Researcher: What is the target, and where does the binder sit?

Modeller: It is a VOC domain-containing protein from Eubacteriales. The site is a face of strands with exposed hydrophobic side chains, bordered by charged and polar loops.

Researcher: The target sequence is MLTIGSIVWGVKDIEKEILFWCEALNYRLDFRDGDFAMLSPIDGEGINLLLKSTSSPKARRHHMDLFTYHQKEEVERLISLGATLKEWDYEEDADYIVLNDPDGNAFCVIQL

The starting design, a helical minibinder of 79 residues, is SRLRRFRDAMQAMLRFQALQAAEDGGSDAALRDLDSFPRIAARAFEFFFPGGASPEARREYRRLLRRYRRDRRRARRLQ

A model of the two together, with the target as the first chain:
Amino acid sequence: MLTIGSIVWGVKDIEKEILFWCEALNYRLDFRDGDFAMLSPIDGEGINLLLKSTSSPKARRHHMDLFTYHQKEEVERLISLGATLKEWDYEEDADYIVLNDPDGNAFCVIQL
Amino acid sequence: SRLRRFRDAMQAMLRFQALQAAEDGGSDAALRDLDSFPRIAARAFEFFFPGGASPEARREYRRLLRRYRRDRRRARRLQ
Repeated sequence: MLTIGSIVWGVKDIEKEILFWCEALNYRLDFRDGDFAMLSPIDGEGINLLLKSTSSPKARRHHMDLFTYHQKEEVERLISLGATLKEWDYEEDADYIVLNDPDGNAFCVIQL
Repeated sequence: SRLRRFRDAMQAMLRFQALQAAEDGGSDAALRDLDSFPRIAARAFEFFFPGGASPEARREYRRLLRRYRRDRRRARRLQ
């Protein structure tokens, strides 16, 4: 089973985005340092929204870490559904695998 | 747990920045974004572990910094 663990939302104006997403989602600001913010649900459990201000001229990217206890099986299943392995220089103790979805958007599958 | 929240947030942010830098060809802007990671990780580490971190938390923090250094070298080679 795959669950969404973390979402990263690339932003240009992090102050405006913090205010918007906290109000839109009923989230609170848990931690902030400069160009990074962690937003979490006020009422109970839920997915954290991570905001990162970026200077890159490319269009804003979004990123997801998907969590599973069965990484090998889930990666095989996702490839059968149209995902592809993305070339990546892994460290020896990496607990993540980088895939592209069918549209070429990168995301990670994390071994819990 | 506090360790899972720290690790999950930092590794997601690092992967986002490293992937953006790879796609952007290692531009100066992408490198500046990536180079904020050590400062953010250090401040997050203090925030999540204000009374001191367990050996496991310290190992995870060091692993994140090794990942950052590897990702940074890759991004610089793309320039």

How should I read the results?

Modeller: Structures and binding effects alike are a prediction model's estimates, not measurements. Each step mutates the binder and is compared with the baseline, the best design so far.

Researcher: What about Gln17Tyr with Arg67His? Gln17 rests on the target's Lys52, and Arg67 forms salt bridges with its Glu91 and Asp95.

Modeller: Predicted binding is weaker. Tyr17 keeps its contact, while His67 trades both bridges for a hydrogen bond to target Asp93, possibly a poor exchange.

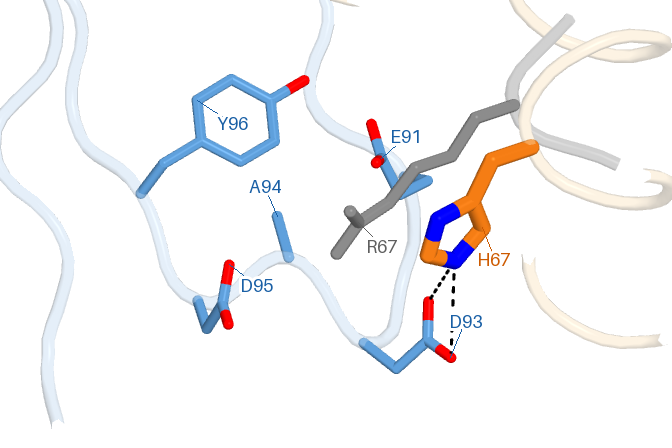
Arg67His near target Glu91, Asp93 and Asp95, with the old side chain gray, the new one orange and target residues blue. Here and below, any dashes link polar atoms that lie close in one sampled model; the text follows the consensus of the predictions, so the two can differ.

Researcher: And Gln20Glu with Phe47His? Gln20, in the first helix, touches target Thr54 and Ser56; Phe47, in the second, lies against target Asp30 and Phe31.

Modeller: The pair strengthens predicted binding and becomes the baseline. Glu20 also reaches target Ala59, and His47 hydrogen-bonds to the Asp30 backbone while staying on Phe31. Either could be responsible.

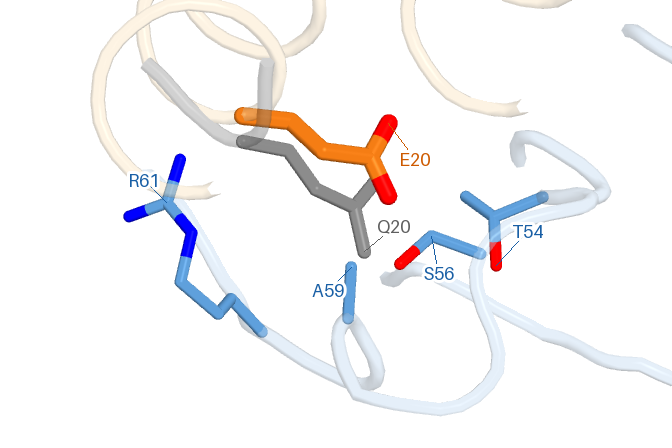
Gln20Glu with target Thr54, Ser56 and Ala59.

Researcher: Asp33Thr with Arg39Leu? Binder Asp33 hydrogen-bonds to target Ser55, and Arg39 pairs with the target's own Asp33 and Asp35.

Modeller: Binding comes out weaker in the model. Both new residues only graze the target, so the lost polar links are the likely cost.

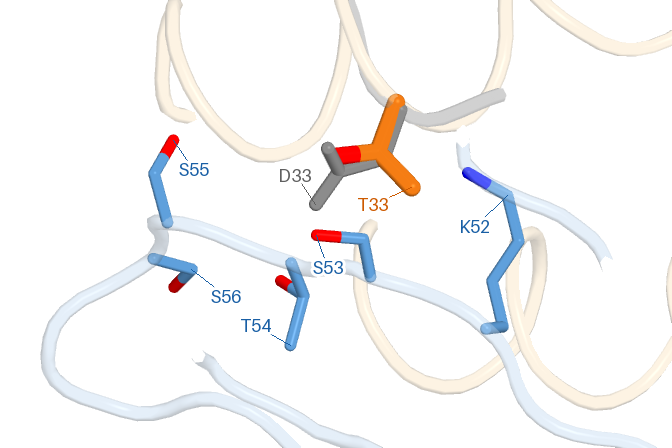
Asp33Thr with target Lys52, Thr54 and Ser55.

Researcher: Gln17Val with Arg43Thr? Gln17 meets target Lys52, while Arg43 lies on target Phe31 and forms a salt bridge with target Asp33.

Modeller: Predicted binding is about the same, so the baseline stays. Val17 still meets Lys52, and Thr43 hydrogen-bonds to that aspartate, perhaps compensating for the bridge.

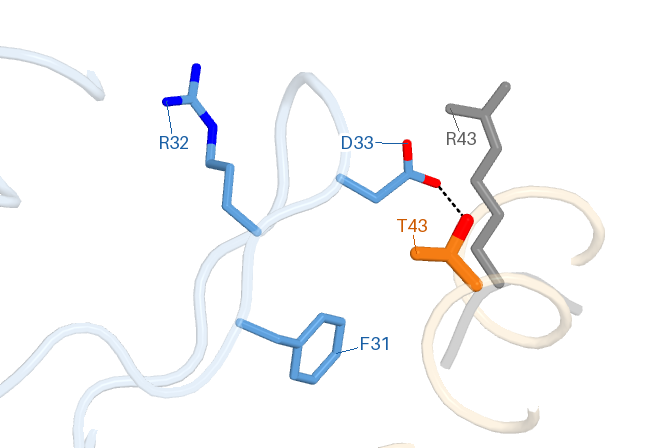
Arg43Thr with target Phe31 and Asp33.

Researcher: Leu19Ile alone? Leu19 sits against the target's Lys86, Trp88 and Ala106.

Modeller: This gives stronger predicted binding and is kept. Ile19 retains Trp88 and Ala106 but exchanges Lys86 for target Arg60, which also pairs with binder Glu20. Branching nearer the backbone may fit this patch better.

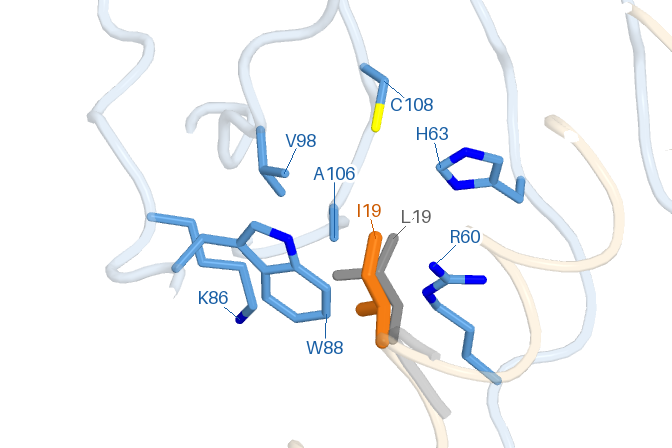
Leu19Ile with target Arg60, Lys86, Trp88 and Ala106.

Researcher: Arg15Glu with Asp24Glu? Arg15 touches target His63, Tyr96 and Cys108 and pairs with Asp65; Asp24 hydrogen-bonds to target Ser56.

Modeller: Predicted binding strengthens, and both carry forward. Glu15 hydrogen-bonds to His63, which may offset the like charge of nearby Asp65. The longer Glu24 keeps Ser56 and reaches target Lys58. Their contributions can't be separated.

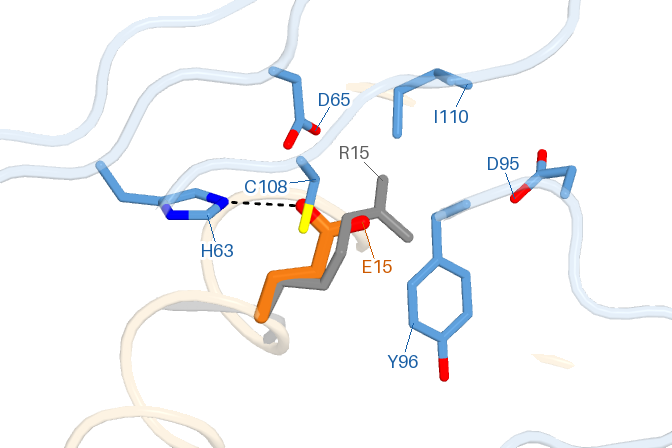
Arg15Glu with target His63, Asp65 and Cys108.

Researcher: Arg32Met with Arg74Ser? Arg32 brushes target Ser55, and Arg74, in the third helix, lies on target Trp88.

Modeller: The model predicts weaker binding. Met32 has no lasting contact, and Ser74 hydrogen-bonds to target Asp89 but leaves Trp88. Uncovering that ring may be the cost.

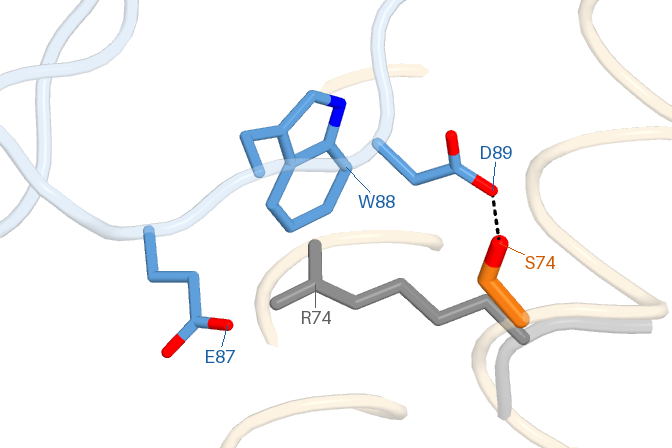
Arg74Ser with target Trp88 and Asp89.

Researcher: What does Ala22Ile do? Ala22 only skims target Trp88.

Modeller: It weakens predicted binding. Ile22 does pack against the ring, but binder Asp33 and Ser36 lose hydrogen bonds to target Lys52. The added bulk may shift the binder.

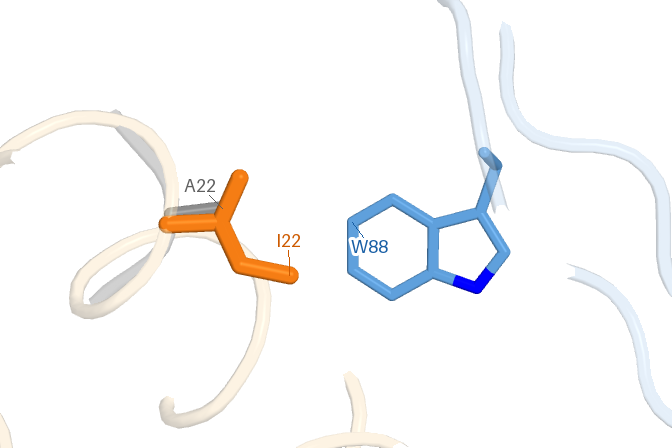
Ala22Ile beside target Trp88.

Researcher: Arg5Met with Glu23Tyr? Arg5 bonds with target Asp30 and Ser40, though near the like-charged Arg28; Glu23 pairs with target Arg61 and Lys86.

Modeller: Weaker binding is predicted. Met5 settles on target Met38, and Tyr23 hardly reaches target Lys58. These contacts probably cannot replace the salt bridges.

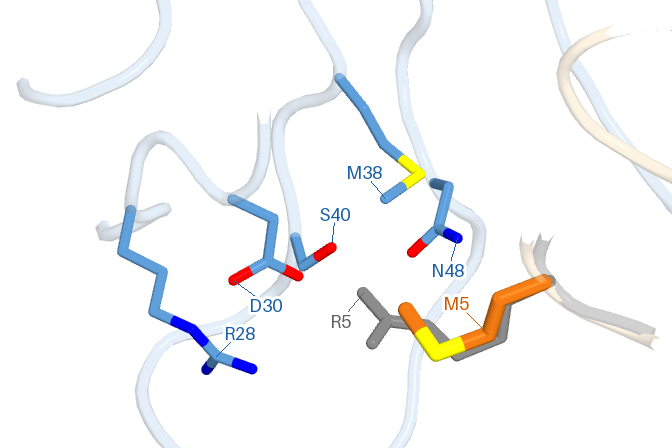
Arg5Met with target Arg28, Asp30, Met38 and Ser40.

Researcher: Suppose we revert with Glu15Arg and Ile19Leu. Glu15 hydrogen-bonds to target His63, and Ile19 contacts target Trp88, Val98 and Ala106.

Modeller: Predicted binding is much weaker. Arg15 regains target Tyr96 but lacks the His63 hydrogen bond, and Leu19 leaves Val98 for target Lys86. This fits the earlier gains without showing which position matters more.

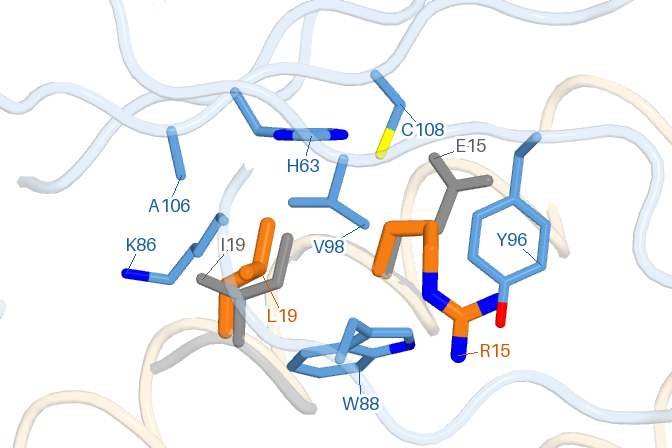
Glu15Arg and Ile19Leu with target His63, Trp88, Tyr96 and Val98.

Researcher: Arg32Trp with Arg77Tyr? Arg32 is just within reach of target Ser55, and Arg77 has no stable contact.

Modeller: Modelled binding becomes far weaker. Neither ring gains a contact, and binder Glu23 loses its bridge to target Arg61. The local contacts don't explain so large a drop.

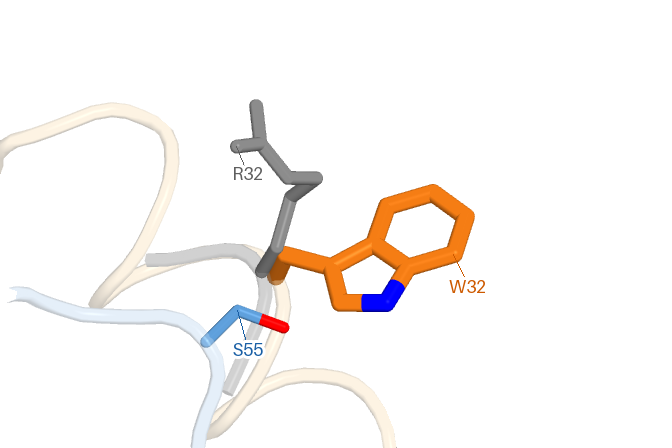
Arg32Trp near target Ser55.

Researcher: Arg39Ile with Ala44Val? Arg39 bridges target Asp33 and Asp35, and Ala44 rests on target Phe31.

Modeller: The prediction is for much weaker binding. Val44 adds target Phe36, but Ile39 loses touch with the target, plausibly leaving the aspartates without a partner.

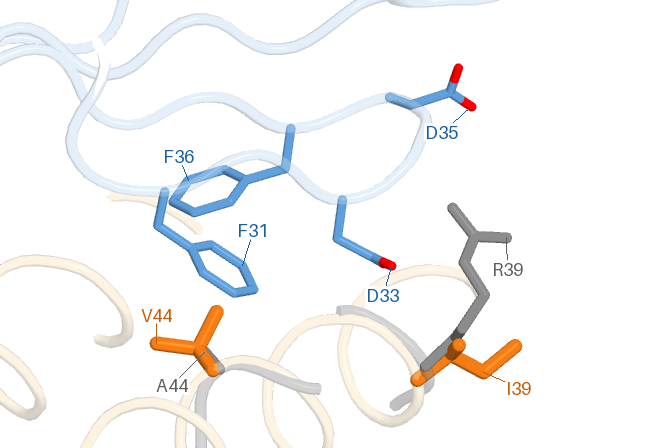
Ala44Val and Arg39Ile with target Phe31, Asp33, Asp35 and Phe36.

Researcher: Asp8Lys with Arg39Lys? Asp8 lies on target Phe67, and Arg39 holds those same aspartates.

Modeller: Predicted binding weakens sharply. Lys8 stays on Phe67, but Lys39 forms neither bridge despite its charge. Arginine's broad, forked tip may be needed, though the charge reversal at position 8 could also contribute.

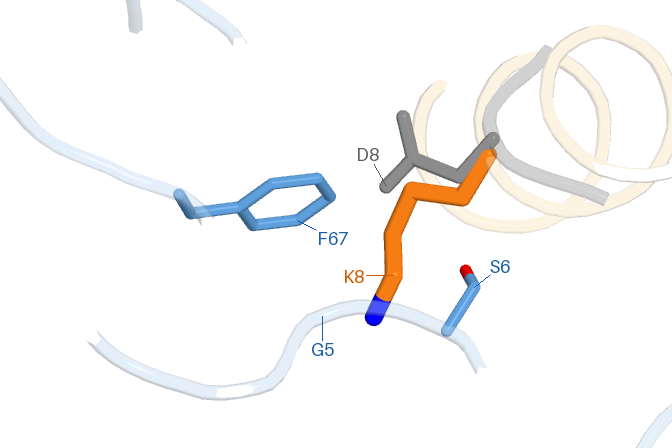
Asp8Lys with target Ser6 and Phe67.

Researcher: Glu20Asp with Arg32Lys? Glu20 now hydrogen-bonds to target Ser56, and Arg32 grazes target Ser55.

Modeller: Stronger binding is predicted, making this the baseline. Asp20 meets target Ala59 and engages Arg60 through both a salt bridge and a backbone hydrogen bond. Binder Phe16 and Ile19 also gain Arg60 contacts. Lys32 remains peripheral, so Asp20 seems the likelier cause.

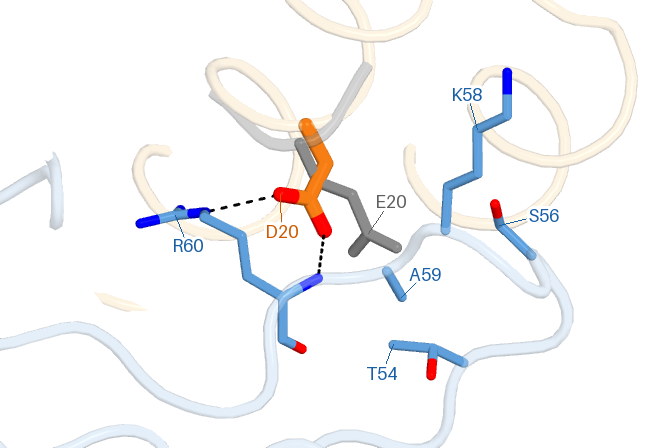
Glu20Asp with target Ser56, Ala59 and Arg60.

Researcher: Ile19Leu with Arg39Tyr? Ile19 touches target Arg60, Trp88 and Ala106, and Arg39 still pairs with target Asp33 and Asp35.

Modeller: Binding is predicted to be far weaker. Leu19 adds target Lys86, but binder Phe16 loses its hydrogen bond to Arg60 and Asp20 its salt bridge. Tyr39 makes neither aspartate bridge, so both mutations may hurt.

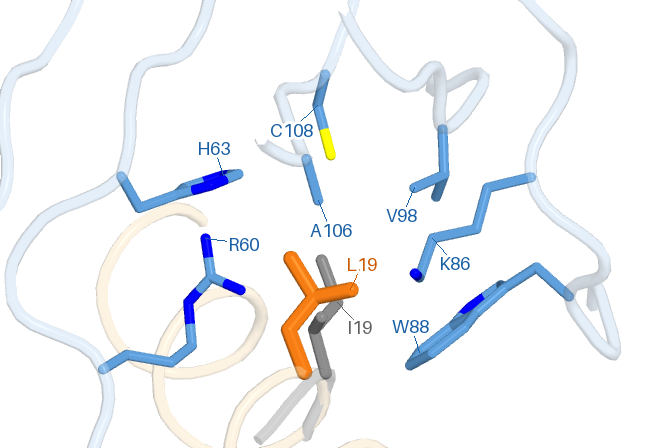
Ile19Leu with target Arg60, Lys86, Trp88 and Ala106.

Researcher: Asp20Glu with Arg70Glu? Asp20 holds target Arg60; Arg70 pairs with target Asp89, hydrogen-bonds to the Tyr90 backbone and lies along Glu91.

Modeller: Together they greatly weaken predicted binding. Glu20 preserves Asp20's contacts, whereas Glu70 only brushes Glu91. Suspicion falls on placing a negative charge beside that acidic loop.

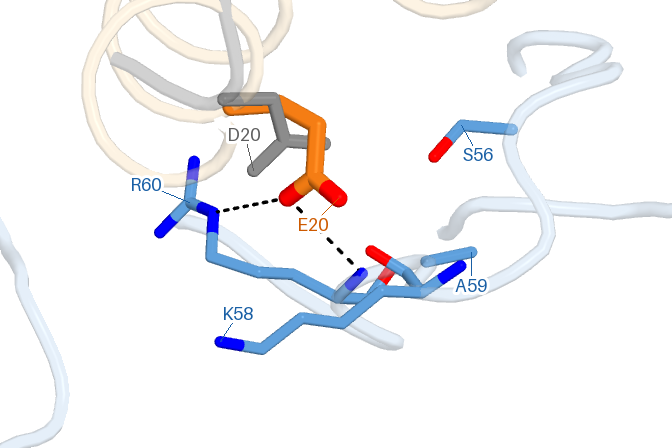
Asp20Glu with target Ala59 and Arg60.

Researcher: Ile19Phe with Ala44Lys? Ile19 sits among target Arg60, Trp88 and Ala106, and Ala44 against target Phe31.

Modeller: Predicted binding ends up much weaker. Phe19 additionally reaches target His63, Val98 and Cys108, yet the Phe16 hydrogen bond and Asp20 salt bridge to Arg60 disappear. The ring may be too large, or Lys44, still on Phe31, may suit that aromatic surface poorly.

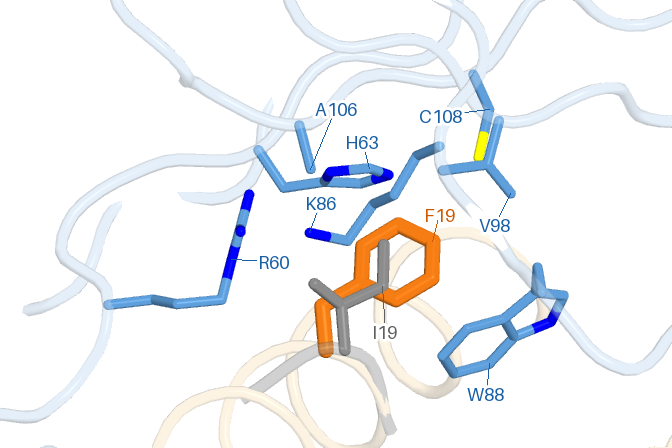
Ile19Phe with target Arg60, His63, Trp88, Val98 and Cys108.

Researcher: Which design is best overall?

Modeller: The one carrying Arg15Glu, Leu19Ile, Gln20Asp, Asp24Glu, Arg32Lys and Phe47His. Its predicted binding is far stronger than the starting design's, and the modelled interface is confident.

Its sequence is SRLRRFRDAMQAMLEFQAIDAAEEGGSDAALKDLDSFPRIAARAFEHFFPGGASPEARREYRRLLRRYRRDRRRARRLQ

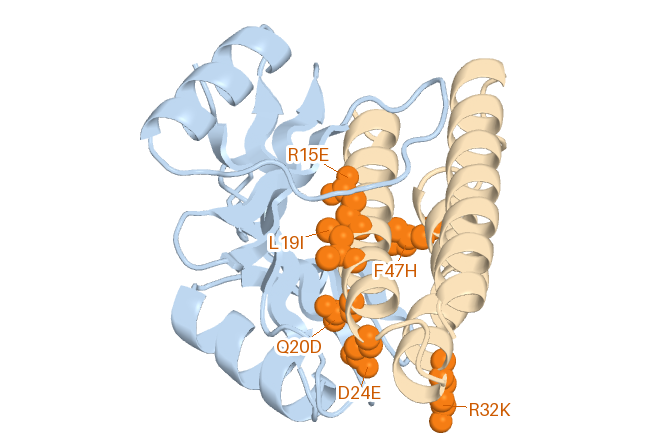
The final complex, with the target pale blue, the binder pale orange and side chains that differ from the start as orange spheres.

Researcher: So what does this target want from a binder?

Modeller: The predictions favor a snug hydrophobic center ringed by matched polar groups. Binder Met10, Met13 and Phe16, never varied, cover the target's strands. Position 19 does best with isoleucine against target Trp88, and neighboring position 22 with alanine rather than isoleucine.

Around that center, the favored binder has Glu15 at target His63, Asp20 at Arg60, Glu23 at Lys86, Glu24 and Asp33 at the Ser55–Ser56 loop, and His47 at the Asp30 backbone. Binder arginines at 5, 39, 67 and 70 meet the target's acidic residues, and Arg74 covers Trp88. Most of these preferences rest on paired mutations, so individual credit is uncertain.

The predictions argue against replacing Arg39, even with lysine, putting an acid at 70, or trading salt bridges for hydrophobic bulk. Extra contacts at one position are a poor guide when polar links elsewhere are lost.